# Antibody Fv variants against a streptococcal conjugative transposon membrane protein

Target, a conjugative transposon membrane protein from Streptococcus (possibly a single domain): MQLFQQIVTYLGAAGTMIGLFGVWMGWQDFSAGKINENAMQQSKGQTAMIYGGLTAAVSAGIATAIVTQMNALGL

Starting Fv: VH: QVQLKQSGPGLVQPSQSLSITCTVSGFSLSDYAMHWVRQSPGKGLEWLGVIYTSGKTNYNTPFTSRLSINKDNSKSQVFFKMNSLQSNDTAIYYCARTPSPSELGLAYWGQGTLVTVSA VL: DILLTQSPVILSVSPGERVSFSCRASQSVLGILHWYQQRTNGSPRLLIKYASELLDGIPSRFSGSGSGTDFTLSINSVESEDIADYYCQQHAMPPYTFGAGTKLELK

A model of the two together, with the target as the first chain:
């Protein structure tokens, strides 16, 4: 039980980190787009930040749901 | 209406056994895990164990050798038994239920059973 | 075992003030952290489940936040009926430990 719960928590953390990396890369595109007055690059950066953030939140939520079921059922 | 009613044992002699019955109404024990928690001045709130819908149990480590939790789904009763009580086991004992079958947390609590272990 | 450290031990405030209760876990409990209120001679009452979800019937002046290891319970305008002890509990990993509590009292 504890090993499986740790694996689920790790995978949730990994997904969160992937999402946050997307946010970071999106910020770089947004900033470069702002400096160069490039509206397409700004929009690309904003989209990347939004979906990076969603990836992080969804990853954390899935981990919480799995751990909840493990504790509810005694797995 | 969810209700958890506990039997009240009261005074227990050292090294004797404690038995508490939690009688539930308003829900089925086949759908919810039931938890036991005690509260003492020395250690505060202390989780003791759980009996799951399957009948499987999980006990807090210090109590594994002397704690037994059982249930009878048809009678809507959960039975708590703890052996070899000492003075530091003096506490209020509670049974508790989760908010829903799929959620954690202790949303419904019994009225508590004060157990005093005489010196 | 996951240790929950609550601070401060006692909060003394005037009615209408905003207060915050802190709970810190010795390791990540994800968002699976619950807050309880216990008035004198009463059973514990679940206020907030999963760090931030208010239970039905709990006044909106209560709120919760946090994830991982750092959690906060807040009352945005304390009322006299809020005088109680407040406990956090992690439900992520057995044994499901409680904090030692924070006592809320009026000045």

The site was largely helical. VL contacted target Gln2, Gln5, Thr9, Ala63, Thr64, Val67, Thr68 and Asn71, while VH reached from Thr68 to Gly74. Numbering is sequential along each chain; binder residues are marked VH or VL, and unmarked residues belong to the target. All structures and binding effects were predicted by computation, not measured in the laboratory.

## VL A92V

This CDR-L3 replacement left predicted binding unchanged. VL Ala92 had made backbone hydrogen bonds to Gln5 and Asn71. Valine kept only the Asn71 bond and packed against Val67, which VL Leu30 ceased to contact. The starting design was retained.

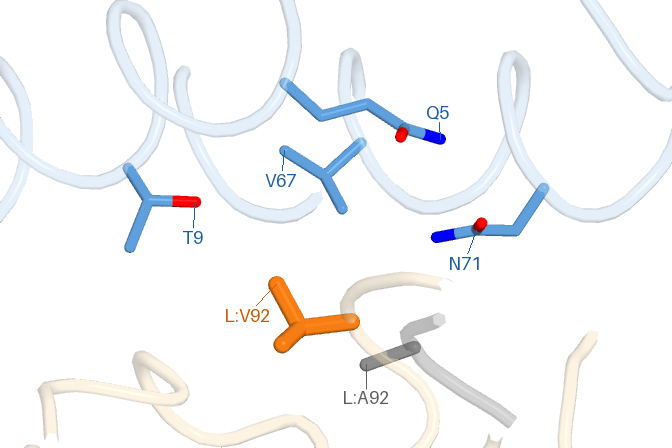
VL A92V with target Gln5, Thr9, Val67 and Asn71, showing the old side chain in gray, the new in orange and the target in blue. Throughout, dashed lines are the polar contacts of just the one model drawn; the text counts only contacts that most of the models share.

## VH L104F

Phenylalanine here in CDR-H3 was predicted to be severely damaging. VH Leu104 had nestled against Thr68, Asn71 and Ala72, a space perhaps too tight for a rigid ring. The variant could not be placed reliably on the target, so that explanation remained tentative.

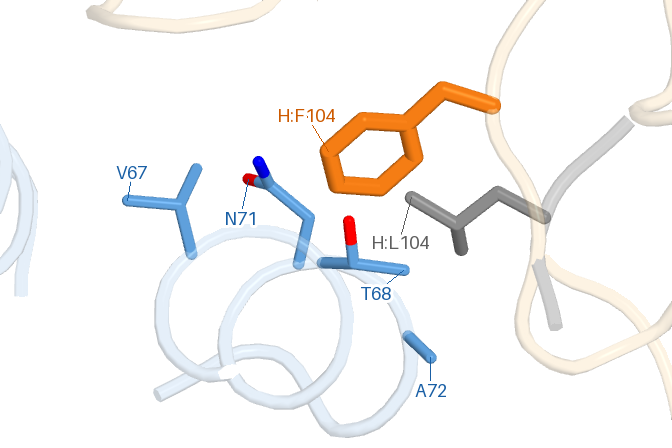
VH L104F with target Val67, Thr68, Asn71 and Ala72.

## VL M93E

M93E, in CDR-L3, was predicted to be tolerated. Glutamate preserved the packing of VL Met93 against Gln2 and added a hydrogen bond to it, whose benefit may have been offset by the cost of desolvating a charge. Methionine stayed.

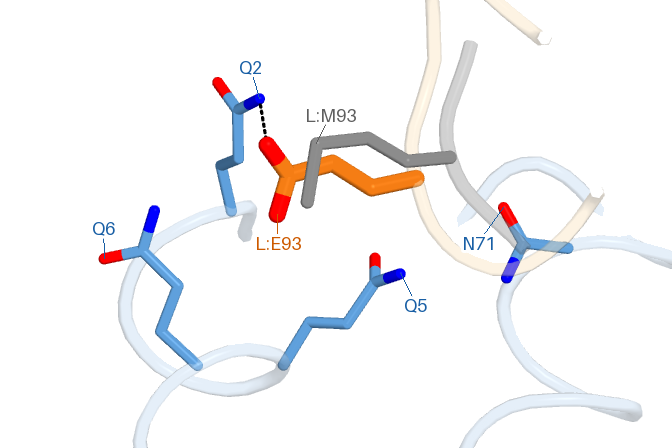
VL M93E with target Gln2, Gln5, Gln6 and Asn71.

## VH S102Q

Predicted binding was essentially unchanged by this CDR-H3 replacement, which was not kept. Serine and the longer glutamine both only grazed Thr68 and Gln69, suggesting a peripheral position.

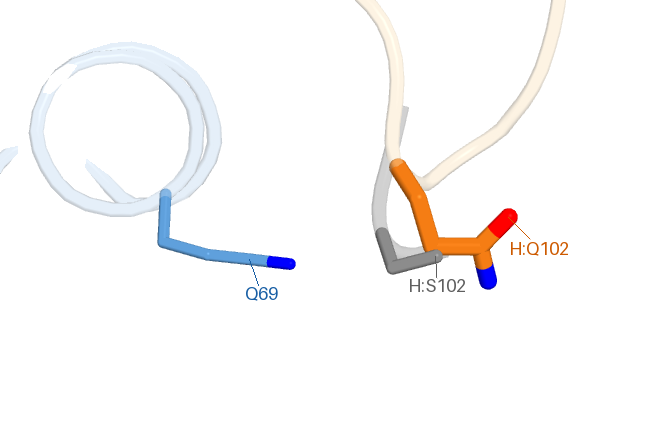
VH S102Q with target Gln69.

## VH P101R

Arginine at the neighbouring CDR-H3 position was also predicted to be tolerated, and was not adopted. Despite its length and charge, it lay at the fringe of Ala72, as proline had.

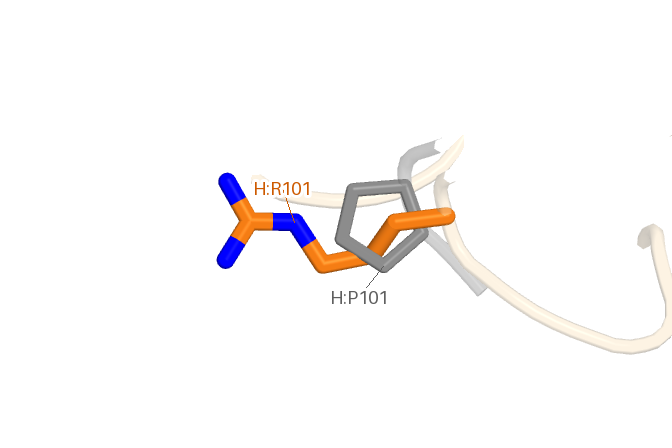
Close-up of VH P101R, with no target residue near enough to be drawn.

## VH K56R and VH L104I

Together, these replacements were predicted to weaken binding. In CDR-H2, arginine kept the lysine's hydrogen bond to the Gly74 backbone and added packing there. In CDR-H3, isoleucine met the same residues as leucine. VL Tyr50 shifted its packing from Thr64 to Thr68, and VL Ala92 lost its bond to Gln5. Isoleucine's branching may have fitted less well, but neither replacement was tested alone.

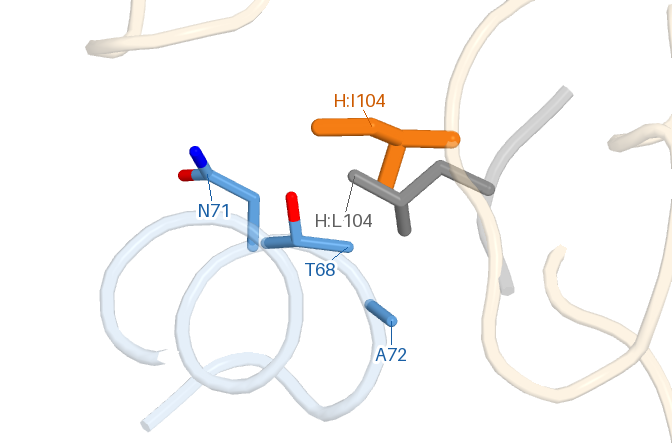
VH L104I with target Thr68, Asn71 and Ala72.

## VL P94R

This CDR-L3 replacement was predicted to improve binding and gave the best design so far. Proline had scarcely reached Gln2 and Asn71, whereas arginine hydrogen-bonded to the backbone of Leu75, where the end of the target chain plausibly suited a long, positive side chain. VL Met93 gained packing against Gln6, although VL His91 lost its backbone bond to Asn71.

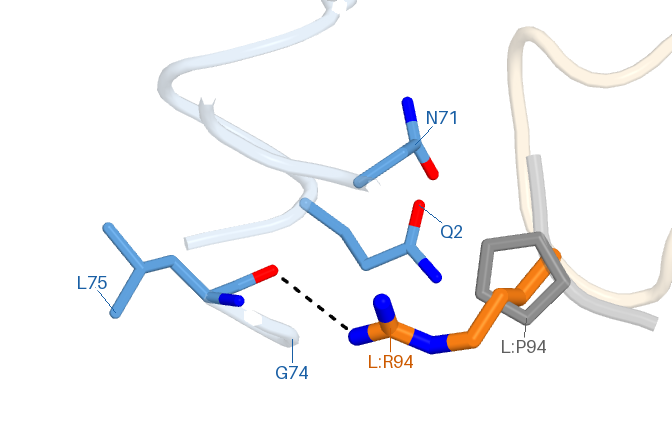
VL P94R with target Gln2, Asn71, Gly74 and Leu75.

## VL G31Q and VL A92V

The double variant was a better predicted binder, and both replacements were carried forward. In CDR-L1, glutamine packed against Thr64, which glycine had only skirted. VL Val92 kept the backbone bond to Asn71 but not to Gln5. VL His91 regained its Asn71 bond, and VL Met93 and VL Arg94 packed against Gln2. The earlier neutrality of A92V hinted at a role for glutamine, but that test had lacked VL Arg94, leaving the credit unresolved.

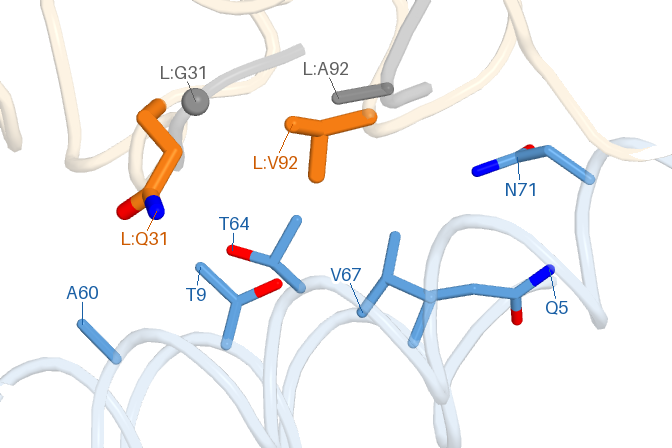
VL G31Q and A92V with target Gln5, Thr9, Ala60, Thr64, Val67 and Asn71.

## VL Y96N

Y96N, in CDR-L3, had little effect on predicted binding and was not kept. Tyrosine had packed against and hydrogen-bonded to Asn71; the shorter asparagine made no stable contact, and VL Gln31 also lost its Thr64 packing. New packing of VL His91 on Asn71 and VL Tyr50 on Thr68 may have compensated.

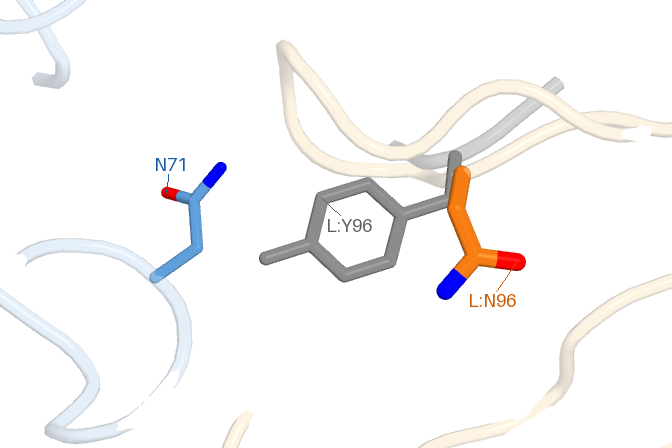
VL Y96N with target Asn71.

## VL M93Q

Predicted binding was reduced by M93Q. Methionine's packing against Gln2 and Gln6 gave way to a hydrogen bond with Gln6, and VL Arg94 no longer packed against Gln2, although VL Val92 gained a backbone bond to Gln5. Since the tolerated glutamate had preserved Gln2 packing, lost packing seemed a likelier cause than polarity itself.

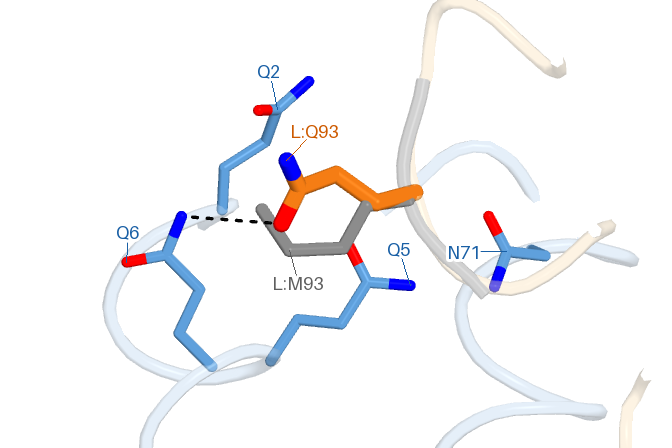
VL M93Q with target Gln2, Gln5, Gln6 and Asn71.

## VL Y50W and VL R94S

This variant was a much poorer predicted binder. In CDR-L2, tryptophan packed against Thr64 and Thr68 but lacked the tyrosine's hydrogen bond to Thr68. VL Arg94 had by then packed against Gln2 and bonded to it through the backbone; serine kept only the bond. Either loss could have contributed.

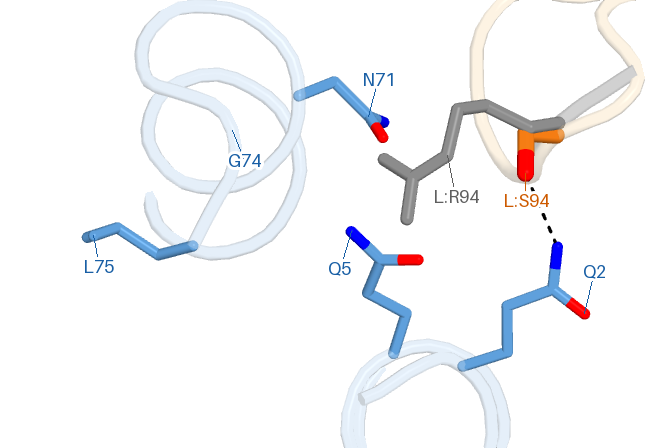
VL R94S with target Gln2, Gln5, Asn71, Gly74 and Leu75.

## VL L30F

L30F, in CDR-L1, was predicted to impair binding severely. Leucine had lain against Thr9, Gly12, Ala63 and Val67, bridging helical segments. Phenylalanine retained only Thr9 and Ala63, and VL Gln31 lost its Thr64 packing. The flat ring probably fitted this recess poorly.

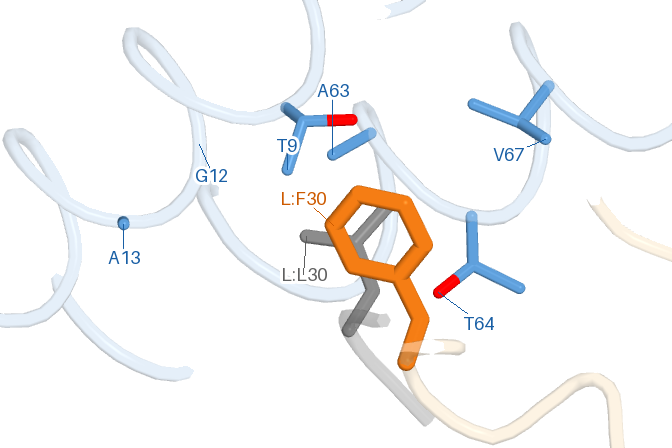
VL L30F with target Thr9, Gly12, Ala13, Ala63, Thr64 and Val67.

## VL Q31N and VL M93G

Shortening both side chains was predicted to be damaging. Asparagine hydrogen-bonded to Thr64 in place of glutamine's packing. Glycine gave up methionine's contacts with Gln2 and Gln6, and VL Arg94 lost both its bond and its packing with Gln2. The pattern again suggested that packing mattered, without separating the two replacements.

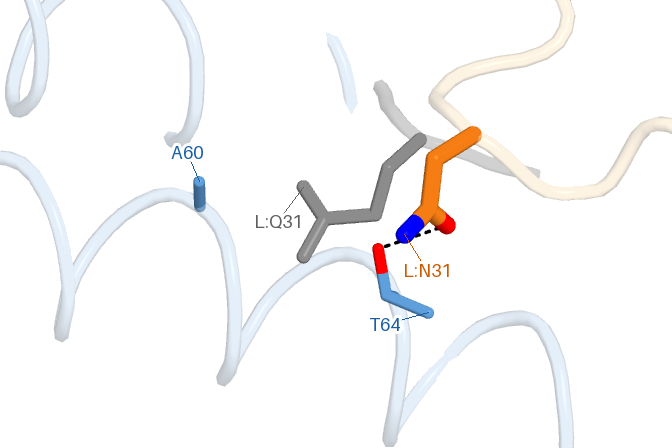
VL Q31N with target Ala60 and Thr64.

## VL R94T

Threonine was predicted to weaken binding. It kept the backbone bond to Gln2 and added a side-chain bond, but arginine's packing against Gln2 disappeared, as did that of VL Met93. The extra hydrogen bond apparently did not make up for the lost surface.

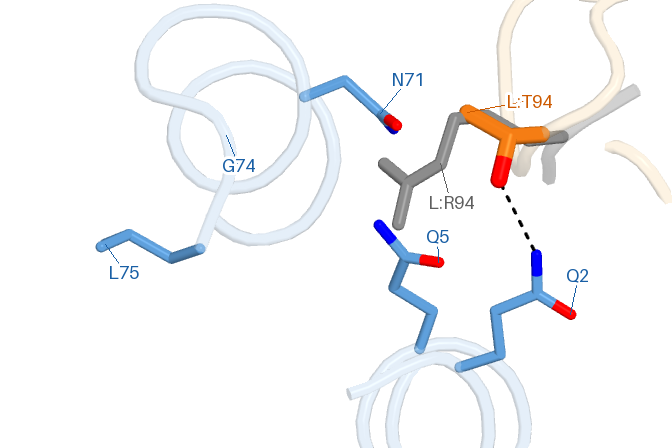
VL R94T with target Gln2, Gln5, Asn71, Gly74 and Leu75.

## VL S28W

Tryptophan here in CDR-L1 was predicted to be advantageous, and this variant became the best design so far. Serine had hardly engaged Thr9 and Ala13, while the indole packed against both at no cost to other contacts. These small helical side chains probably offered an open surface for a broad ring.

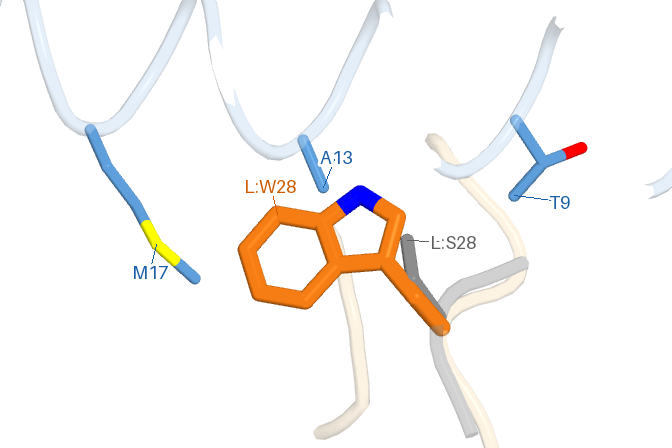
VL S28W with target Thr9, Ala13 and Met17.

## VH Y52R

This CDR-H2 replacement produced a poorer predicted binder. Tyrosine had covered Ala72, Leu73 and Gly74. Arginine contacted only Gly74, bonding to its backbone while VH Lys56 lost that bond. VL Arg94 regained its Leu75 bond, but this seemingly did not offset uncovering the nonpolar patch.

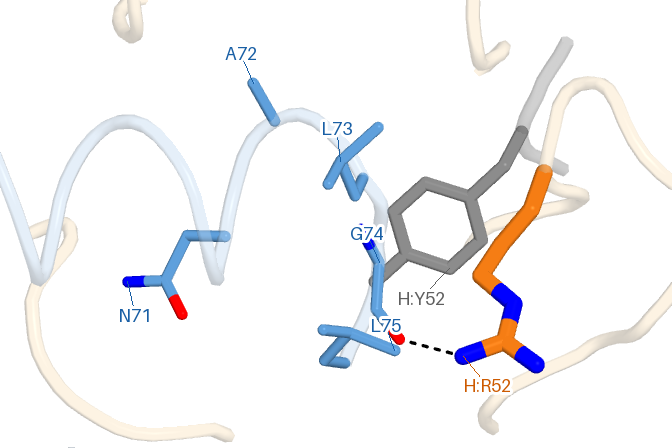
VH Y52R with target Asn71, Ala72, Leu73, Gly74 and Leu75.

## VH P101Q

Predicted binding was unchanged, and proline was retained. Glutamine, like proline and arginine, merely brushed Ala72, consistent with a position at the margin of the interface.

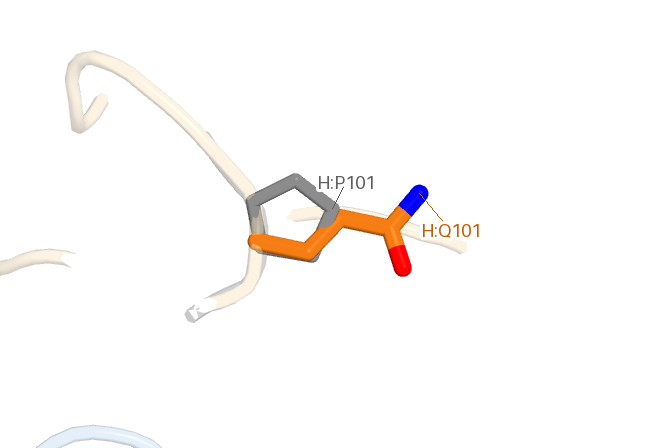
Close-up of VH P101Q, with no target residue near enough to be drawn.

## VL Y96F

Y96F was predicted to be tolerated and was not adopted. In the best design so far, VL Tyr96 packed against Asn71 without a hydrogen bond. Phenylalanine did the same, suggesting that the hydroxyl was dispensable.

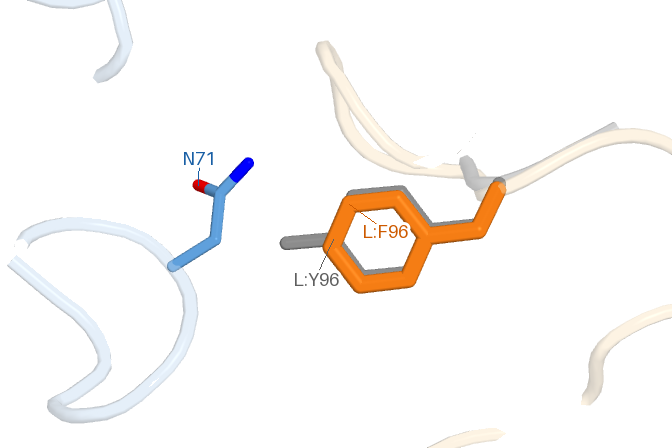
VL Y96F with target Asn71.

## Final design and preferences of the target

The best design overall carried VL S28W, G31Q, A92V and P94R, with VH unchanged. It was a far better predicted binder than the start, and its interface was modelled with confidence.

Final Fv: VH: QVQLKQSGPGLVQPSQSLSITCTVSGFSLSDYAMHWVRQSPGKGLEWLGVIYTSGKTNYNTPFTSRLSINKDNSKSQVFFKMNSLQSNDTAIYYCARTPSPSELGLAYWGQGTLVTVSA VL: DILLTQSPVILSVSPGERVSFSCRASQWVLQILHWYQQRTNGSPRLLIKYASELLDGIPSRFSGSGSGTDFTLSINSVESEDIADYYCQQHVMRPYTFGAGTKLELK

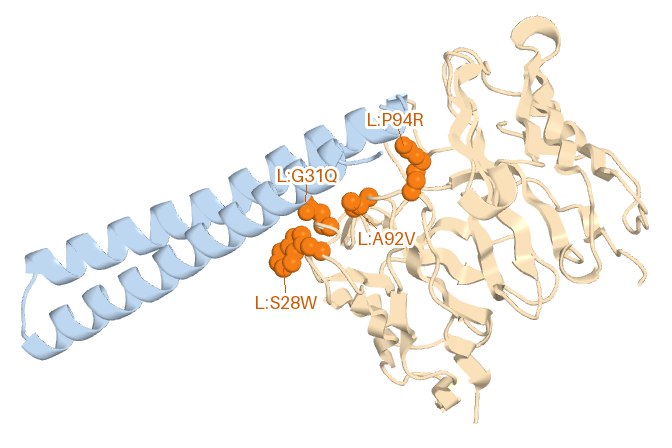
The final complex, with the target in pale blue, the binder in pale orange and side chains that differ from the start as orange spheres.

The predictions favored well-fitted packing across the helices: a broad ring at VL 28 over Thr9 and Ala13, leucine at VL 30 among Thr9, Ala63 and Val67, and leucine at VH 104 against Thr68, Asn71 and Ala72. VL Gln31, VL Ile32 and VL Tyr50 surrounded Thr64, with the tyrosine bonding to Thr68, though their individual contributions were not isolated. Asn71 was held by the backbones of VL His91 and VL Val92.

Near the target's termini, the predictions favored long side chains that packed against Gln2, namely VL Met93 and VL Arg94, and an aromatic VH Tyr52 over Ala72 to Gly74, beside the bond from VH Lys56 to Gly74. VH 101, VH 102 and VL 96 accepted the replacements tried without predicted gain. The predictions disfavored phenylalanine at VL 30 or VH 104, and trading established packing for a hydrogen bond at VH 52, VL 93 or VL 94.